Nanobody substitutions against an archaeal TfoX N-terminal domain-containing protein

The surface covered by this nanobody was a patch of largely hydrophobic strands and their neighbouring loops on the target, a TfoX N-terminal domain-containing protein from Archaea. All structures and outcomes here are model predictions, untested by experiment.

Target sequence: MPSGANSLEKVRSVLPEITARKMMGEYLLYMDGILFGGIYDDRLLLKITKASSTMLKEYDSALPYDGGGEMILFSEPYDEELLKKVVMAMVPELRK

Starting nanobody (VHH): QVQLVETGGGLVQPGGSLKLSCAASGSISDFRYMGWYRQAPGKQRELVATMRSGGRIESEDSVKGRFTISRDNAKNTVYLQMNSLKPEDTAVYYCNALKLGGNGDEYWGQGTQVTVSS

This is the structural model for those sequences.
Amino acid sequence: MPSGANSLEKVRSVLPEITARKMMGEYLLYMDGILFGGIYDDRLLLKITKASSTMLKEYDSALPYDGGGEMILFSEPYDEELLKKVVMAMVPELRK
Amino acid sequence: QVQLVETGGGLVQPGGSLKLSCAASGSISDFRYMGWYRQAPGKQRELVATMRSGGRIESEDSVKGRFTISRDNAKNTVYLQMNSLKPEDTAVYYCNALKLGGNGDEYWGQGTQVTVSS
């Protein structure tokens, strides 16, 4: 899975604290044990929260798969500071 | 939101069989992945078998040919048929389900103990 693994390494370079779970060519991304997004067909998708929808208004939405719910497509080239800020803001919301 | 309840664990002799069930409190039709993980004492939790929406299955090499994952959408239940059990299969087995996108999340059951001992 060269392309998916390359995308994961790009995200890890920005967010070294995340963990990932690989499943059939897709990656689930966790911060502090909280699922906040994933990598689907080489696309970084973030869950829609109050923080992510507010901070990423200019970003498109996408489906991770047919029948899945919408997520925010965090397109390349990554705005690294924004990615750090948005994920850190999302985690408290997703924890409960 | 979604609760997962495992049943079917127990004590069994080597070479025996068990069938685990994971009943979900709601529909499983929109879950991306449903499957089974296990954790033996002192080891990390590891994938046993999982089924993706659309039916694709991934399983750990050590259980291929011995364990079979299946699901019954009408009963909102996922099964793990375990045959030819070995002492190294002893672990707590956990049901895991992933509903991705939207308000989806990851869900874990409480686990069920499987002990393979003579």

Residues are numbered sequentially along each chain rather than by an antibody scheme. At the start, the binder's CDR1 and CDR2 gathered around target Met23 and Met24, while CDR3 lay against target Leu28, Tyr40 and Tyr65. Each trial altered the best design so far, called the parent.

Trial 1 combined Y33R in CDR1 with D105W in CDR3 and was predicted to bind far worse. Binder Tyr33 had rested on target Met23 and Met24 and hydrogen-bonded to Glu26 and the Met23 backbone, whereas binder Asp105 had only grazed the target. The variant could not be placed reliably, but arginine may be a poor substitute for a ring beside methionines.

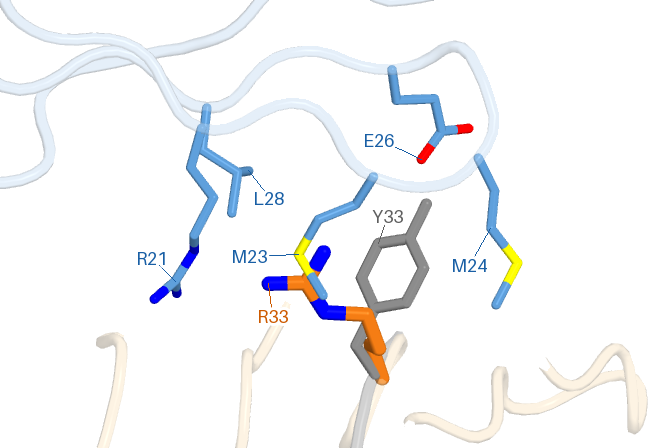
Y33R overlaid on the parent's pose near target Met23, Met24 and Glu26, with the old side chain gray, the new one orange and target residues blue. Throughout, dashed lines are the polar contacts of just the one model drawn; only those that persist from model to model count as bonds in the text.

With G104W and E106G in CDR3, trial 2 was much less likely to bind, by the model. Binder Gly104 had made a backbone hydrogen bond to target Lys47, and binder Glu106 a salt bridge to target Arg21 and a hydrogen bond to Tyr30. No dependable pose emerged. Either the added bulk or the missing carboxylate could have been responsible.

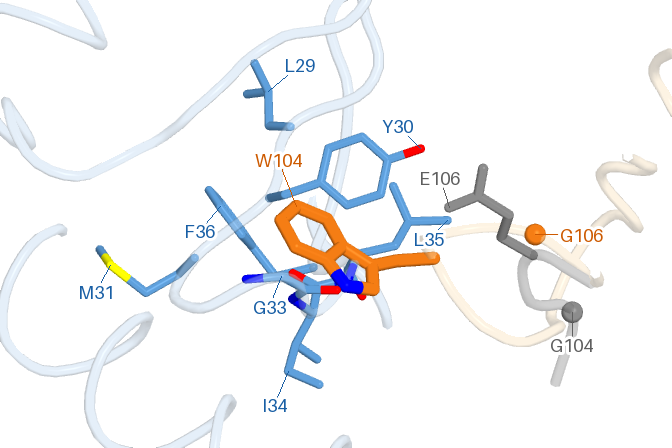
G104W and E106G overlaid on the parent's pose near target Tyr30, Ile34 and Leu35.

Trial 3 paired L100Y with E106G, and predicted binding was far worse. Binder Leu100 had nestled against target Leu28, Tyr40 and Tyr65, where a rigid ring might fit badly. The new pose was uncertain, however, and losing the charge of binder Glu106 was an equally plausible cause.

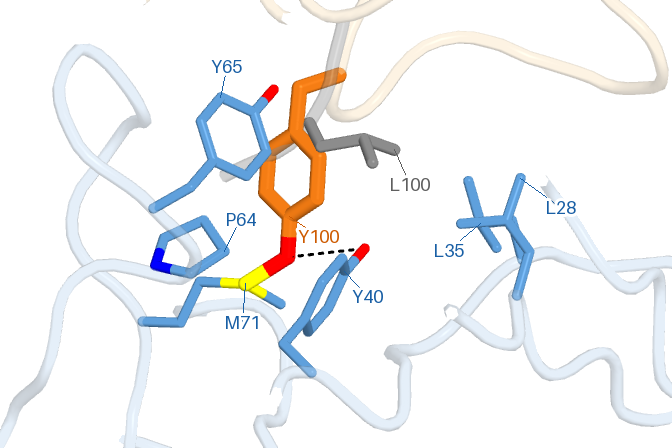
L100Y beside target Leu28, Tyr40 and Tyr65.

Trial 4, with L98I and L100M in CDR3, was predicted to bind better and became the parent. Binder Ile98 kept leucine's contacts with target Met23 and Leu28. Binder Met100 retained its predecessor's partners and also reached target Leu35, Gly37 and Met71, suggesting that a longer, flexible side chain filled this hydrophobic hollow more fully. Elsewhere, binder Asp105 gained a salt bridge to target Lys47, and binder Asp30 lost a backbone hydrogen bond to target Tyr65.

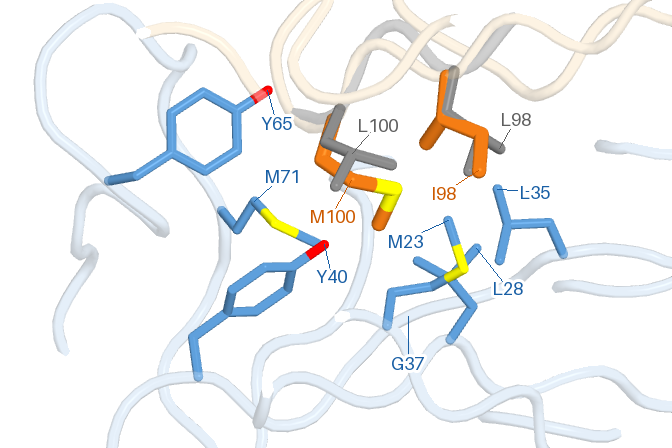
L98I and L100M among target Met23, Leu28, Leu35, Tyr40 and Met71.

K99V and M100L in CDR3 left trial 5 far less likely to bind, by the model. Binder Lys99 had brushed target Tyr65, and valine made no lasting contact. Binder Leu100 touched target Tyr40, Pro64 and Tyr65 but lacked methionine's reach to Leu28, Leu35, Gly37 and Met71, probably the greater loss.

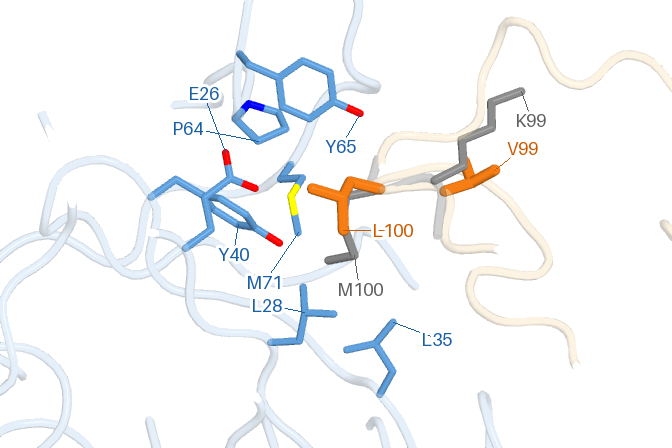
K99V and M100L near target Leu28, Tyr40, Pro64 and Tyr65.

Trial 6 carried M100L and D105N and was predicted to bind much worse. Binder Leu100 preserved the backbone hydrogen bonds at that position but again missed target Leu35, Gly37 and Met71. The neutral binder Asn105 gave up the salt bridge and hardly met target Lys47, so either change could have contributed.

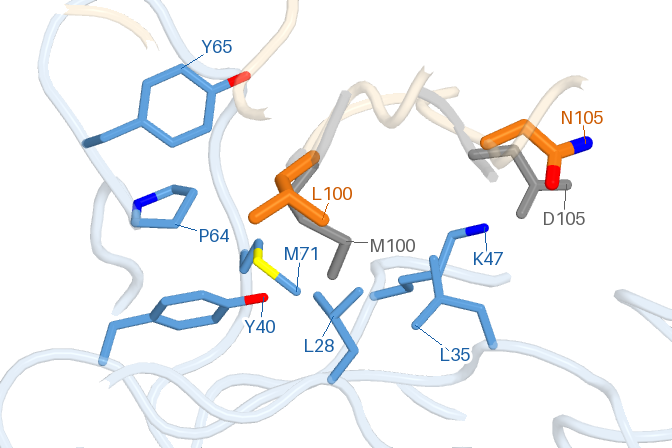
M100L and D105N near target Leu35, Tyr40, Lys47 and Tyr65.

Trial 7 brought K99V and D105N together, was more likely to bind by the model, and became the parent. Binder Asn105 exchanged the salt bridge for packing against target Leu35 and Lys47 and a hydrogen bond to the Leu35 backbone, where an amide can act as a donor. The backbones of binder Val99 and Met100 now bonded to target Lys47, the latter releasing its bonds to target Tyr65 and Gly69. Both substitutions had fared badly alongside M100L, which suggests that leucine caused those setbacks.

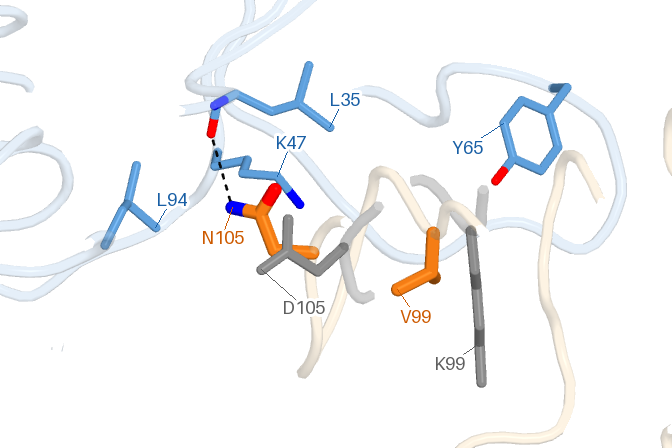
K99V and D105N near target Leu35, Lys47 and Tyr65.

In trial 8, Y33D in CDR1 and G101P in CDR3 made predicted binding far worse. Binder Asp33 kept only packing with target Met23, losing tyrosine's hydrogen bonds and its contacts with target Met24 and Leu28. Binder Pro101 leaned on target Tyr65, which glycine had merely skimmed, and the pose moved. A short, charged residue on a hydrophobic patch and a stiffer loop may both have hurt.

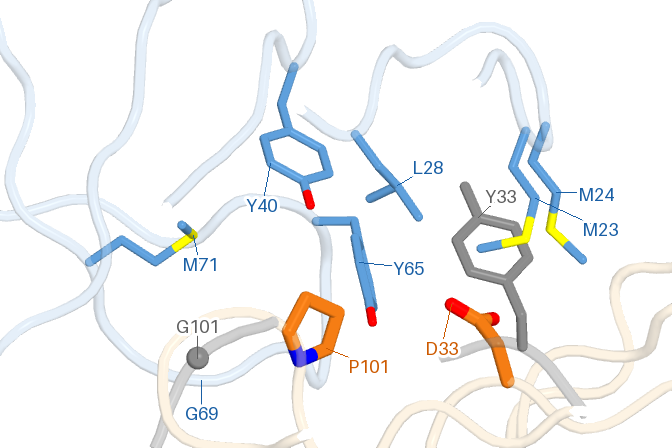
Y33D and G101P near target Met23, Met24, Leu28 and Tyr65.

Trial 9 introduced R32W in CDR1 and E58H in CDR2, and the model judged it much less likely to bind. Binder Trp32 traded arginine's salt bridge with target Glu26 for contacts with Leu35, Tyr40 and Met71, perhaps competing with binder Met100. Binder His58 stayed against target Met24 without glutamate's hydrogen bond to its backbone. The nanobody shifted, and binder Tyr33 and Arg52 also lost their bonds to the target backbone.

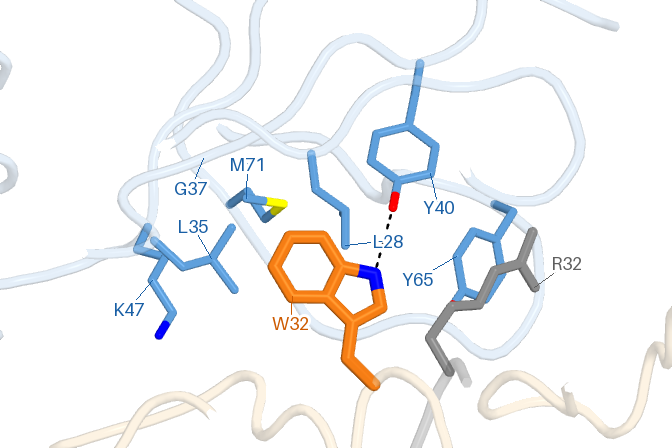
R32W among target Leu35, Tyr40, Tyr65 and Met71.

The R32F and M100R variant of trial 10 was predicted to bind far worse. Phenylalanine could not keep binder Arg32's salt bridge to target Glu26, and arginine put a charge where binder Met100 had filled the hydrophobic hollow. Without a trustworthy pose, both explanations remained tentative.

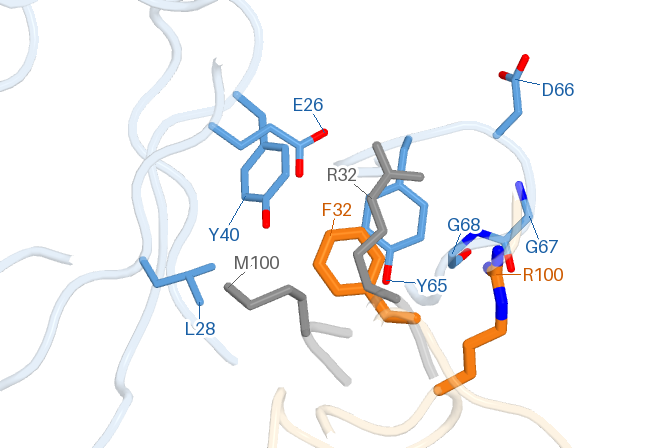
R32F and M100R overlaid on the parent's pose near target Glu26, Tyr40 and Tyr65.

For trial 11, with R56L in CDR2 and V99I in CDR3, the prediction was much worse binding. Binder Leu56 lay against target Met24 as arginine had. Binder Ile99 and Met100 lost their backbone bonds to target Lys47, and binder Asn105 its bond to target Leu35. The slightly larger isoleucine may have unsettled CDR3, although it was not tried alone.

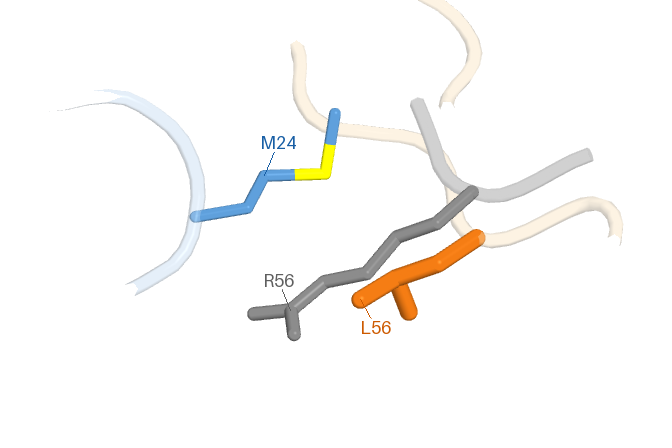
R56L beside target Met24.

Trial 12 combined Y33F with M100G and was far less likely to bind, by the model. Binder Phe33 still touched target Met23 and Met24 but lacked tyrosine's hydrogen bonds, and binder Gly100 made no persistent contact. The pose changed, and binder Arg32 and Arg52 lost their salt bridges to target Glu26. Removing the side chain from the hollow probably mattered, so the cost of losing the hydroxyl alone was unclear.

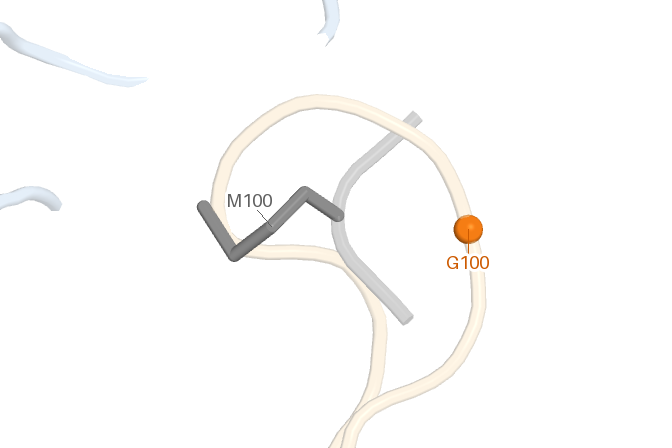
M100G with the parent overlaid on the new pose and no target residue near enough to draw.

G104L and N105D in trial 13 gave a design predicted to bind far worse. Binder Leu104 reached target Met71 in place of glycine's backbone bond to target Lys47, and binder Asp105 regained its salt bridge. Meanwhile, binder Met100 lost contact with target Leu35 and Gly37, and binder Val99 lost its bond to target Lys47. The recovered charge pair apparently could not offset a rearranged loop.

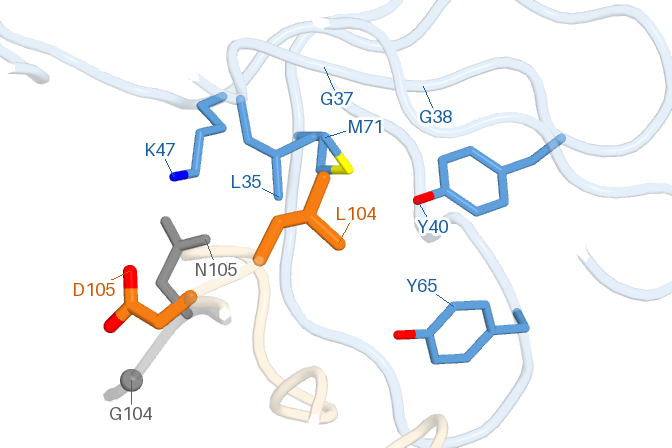
G104L and N105D near target Leu35, Lys47 and Met71, with the parent overlaid on the new pose.

Trial 14 made R52V and R56D in CDR2, was predicted to bind better, and became the parent. Binder Val52 still touched target Met24 but lost arginine's hydrogen bond there and its salt bridge to target Glu26, while binder Asp56 scarcely reached the methionine. Binder Tyr33 turned from target Met24 and the Met23 backbone to hydrogen-bond with target Tyr40, and binder Met100 regained its backbone bond to target Tyr65. Binder Arg32 also lost its salt bridge. With so much given up, the contacts do not readily explain the gain.

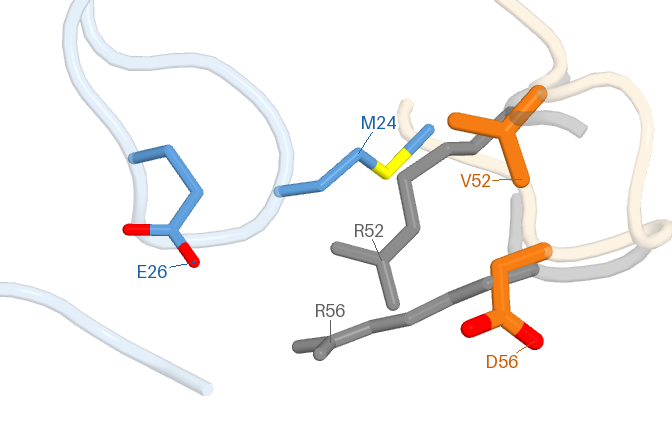
R52V and R56D near target Met24 and Glu26.

With Y33W and N105I, trial 15 was much less likely to bind, by the model, and had no reliable pose. Tryptophan may have been too large for binder Tyr33's place beside target Met23, Leu28 and Tyr40. Isoleucine also lacked the amide with which binder Asn105 had bonded to the target's Leu35 backbone.

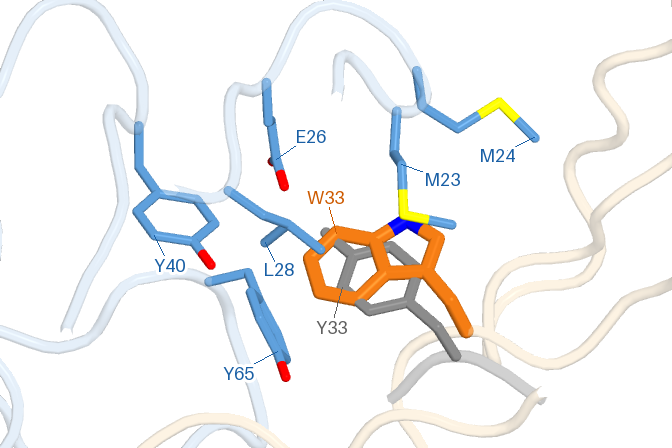
Y33W near target Met23, Leu28 and Tyr40.

Trial 16 paired D56R with M100L, and predicted binding was far worse. Binder Arg56 restored packing against target Met24. Binder Leu100 reached target Leu35 and Met71 this time but lost packing with Gly37 and Tyr65. The backbone bonds from binder positions 99 and 100 to target Lys47 vanished, as did binder Asn105's hold on target Leu35, suggesting that methionine had helped to seat the whole loop.

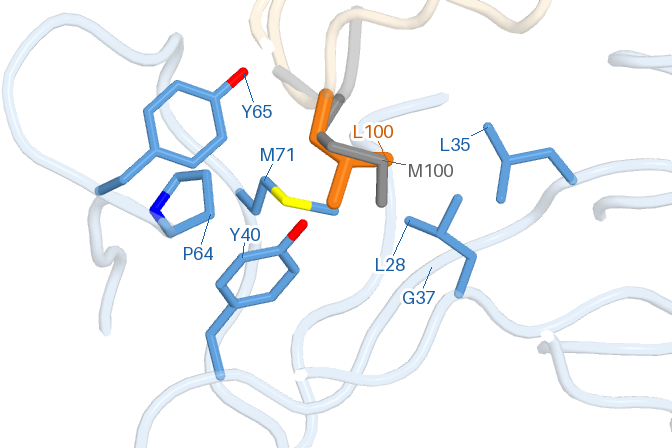
M100L among target Leu28, Leu35, Tyr40, Pro64 and Met71.

In trial 17, Y33G and I98L made binding far less likely, by the model. Binder Ile98 had touched target Leu28, as leucine did in the starting design. Removing binder Tyr33's ring and its hydrogen bond to target Tyr40 therefore seemed the likelier cause, though the new pose was too uncertain to interpret.

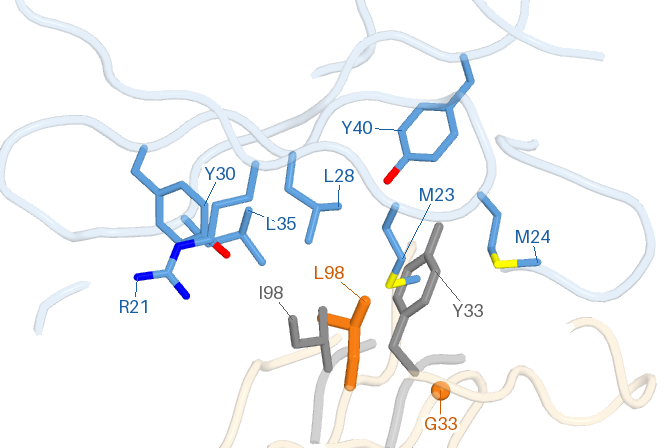
Y33G and I98L near target Met23, Leu28 and Tyr40.

The best design overall came from trial 14. It carried R52V, R56D, L98I, K99V, L100M and D105N, had a confidently modelled interface, and was predicted to bind far better than the start.

Final nanobody: QVQLVETGGGLVQPGGSLKLSCAASGSISDFRYMGWYRQAPGKQRELVATMVSGGDIESEDSVKGRFTISRDNAKNTVYLQMNSLKPEDTAVYYCNAIVMGGNGNEYWGQGTQVTVSS

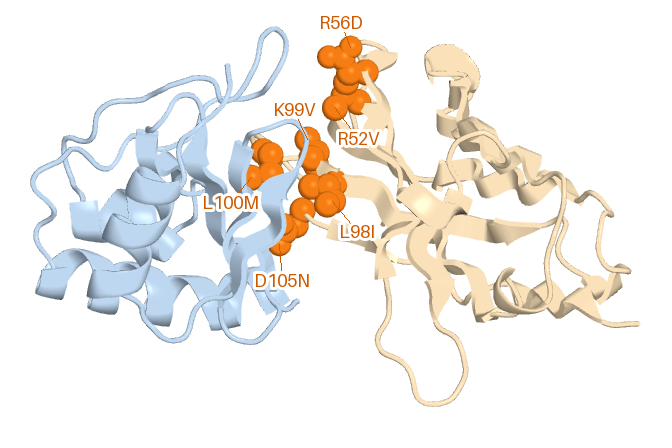
The final complex, with the target pale blue, the binder pale orange and side chains that differ from the start as orange spheres.

Against this target, the predictions favored a flexible, hydrophobic methionine at binder position 100, filling the hollow lined by target Leu28, Leu35, Gly37, Tyr40, Tyr65 and Met71. They also favored binder Tyr33, with its ring against target Met23 and Leu28 and its hydroxyl bonded to target Tyr40. In CDR3, the preferred arrangement put binder Ile98 on target Leu28, the backbones of binder Val99 and Gly104 on target Lys47, the amide of binder Asn105 on the target's Leu35 backbone, and binder Glu106 on target Tyr30. Binder Val52 and Glu58 covered target Met24, and binder Arg32 lay against target Tyr65.

Because substitutions came in pairs, individual preferences remain inferences. The predictions disfavored designs that replaced binder Tyr33, put leucine, glycine or arginine in place of Met100, added bulk at Gly104 or removed the Glu106 side chain. Well-fitted hydrophobic packing and backbone hydrogen bonds appeared to count for more than salt bridges.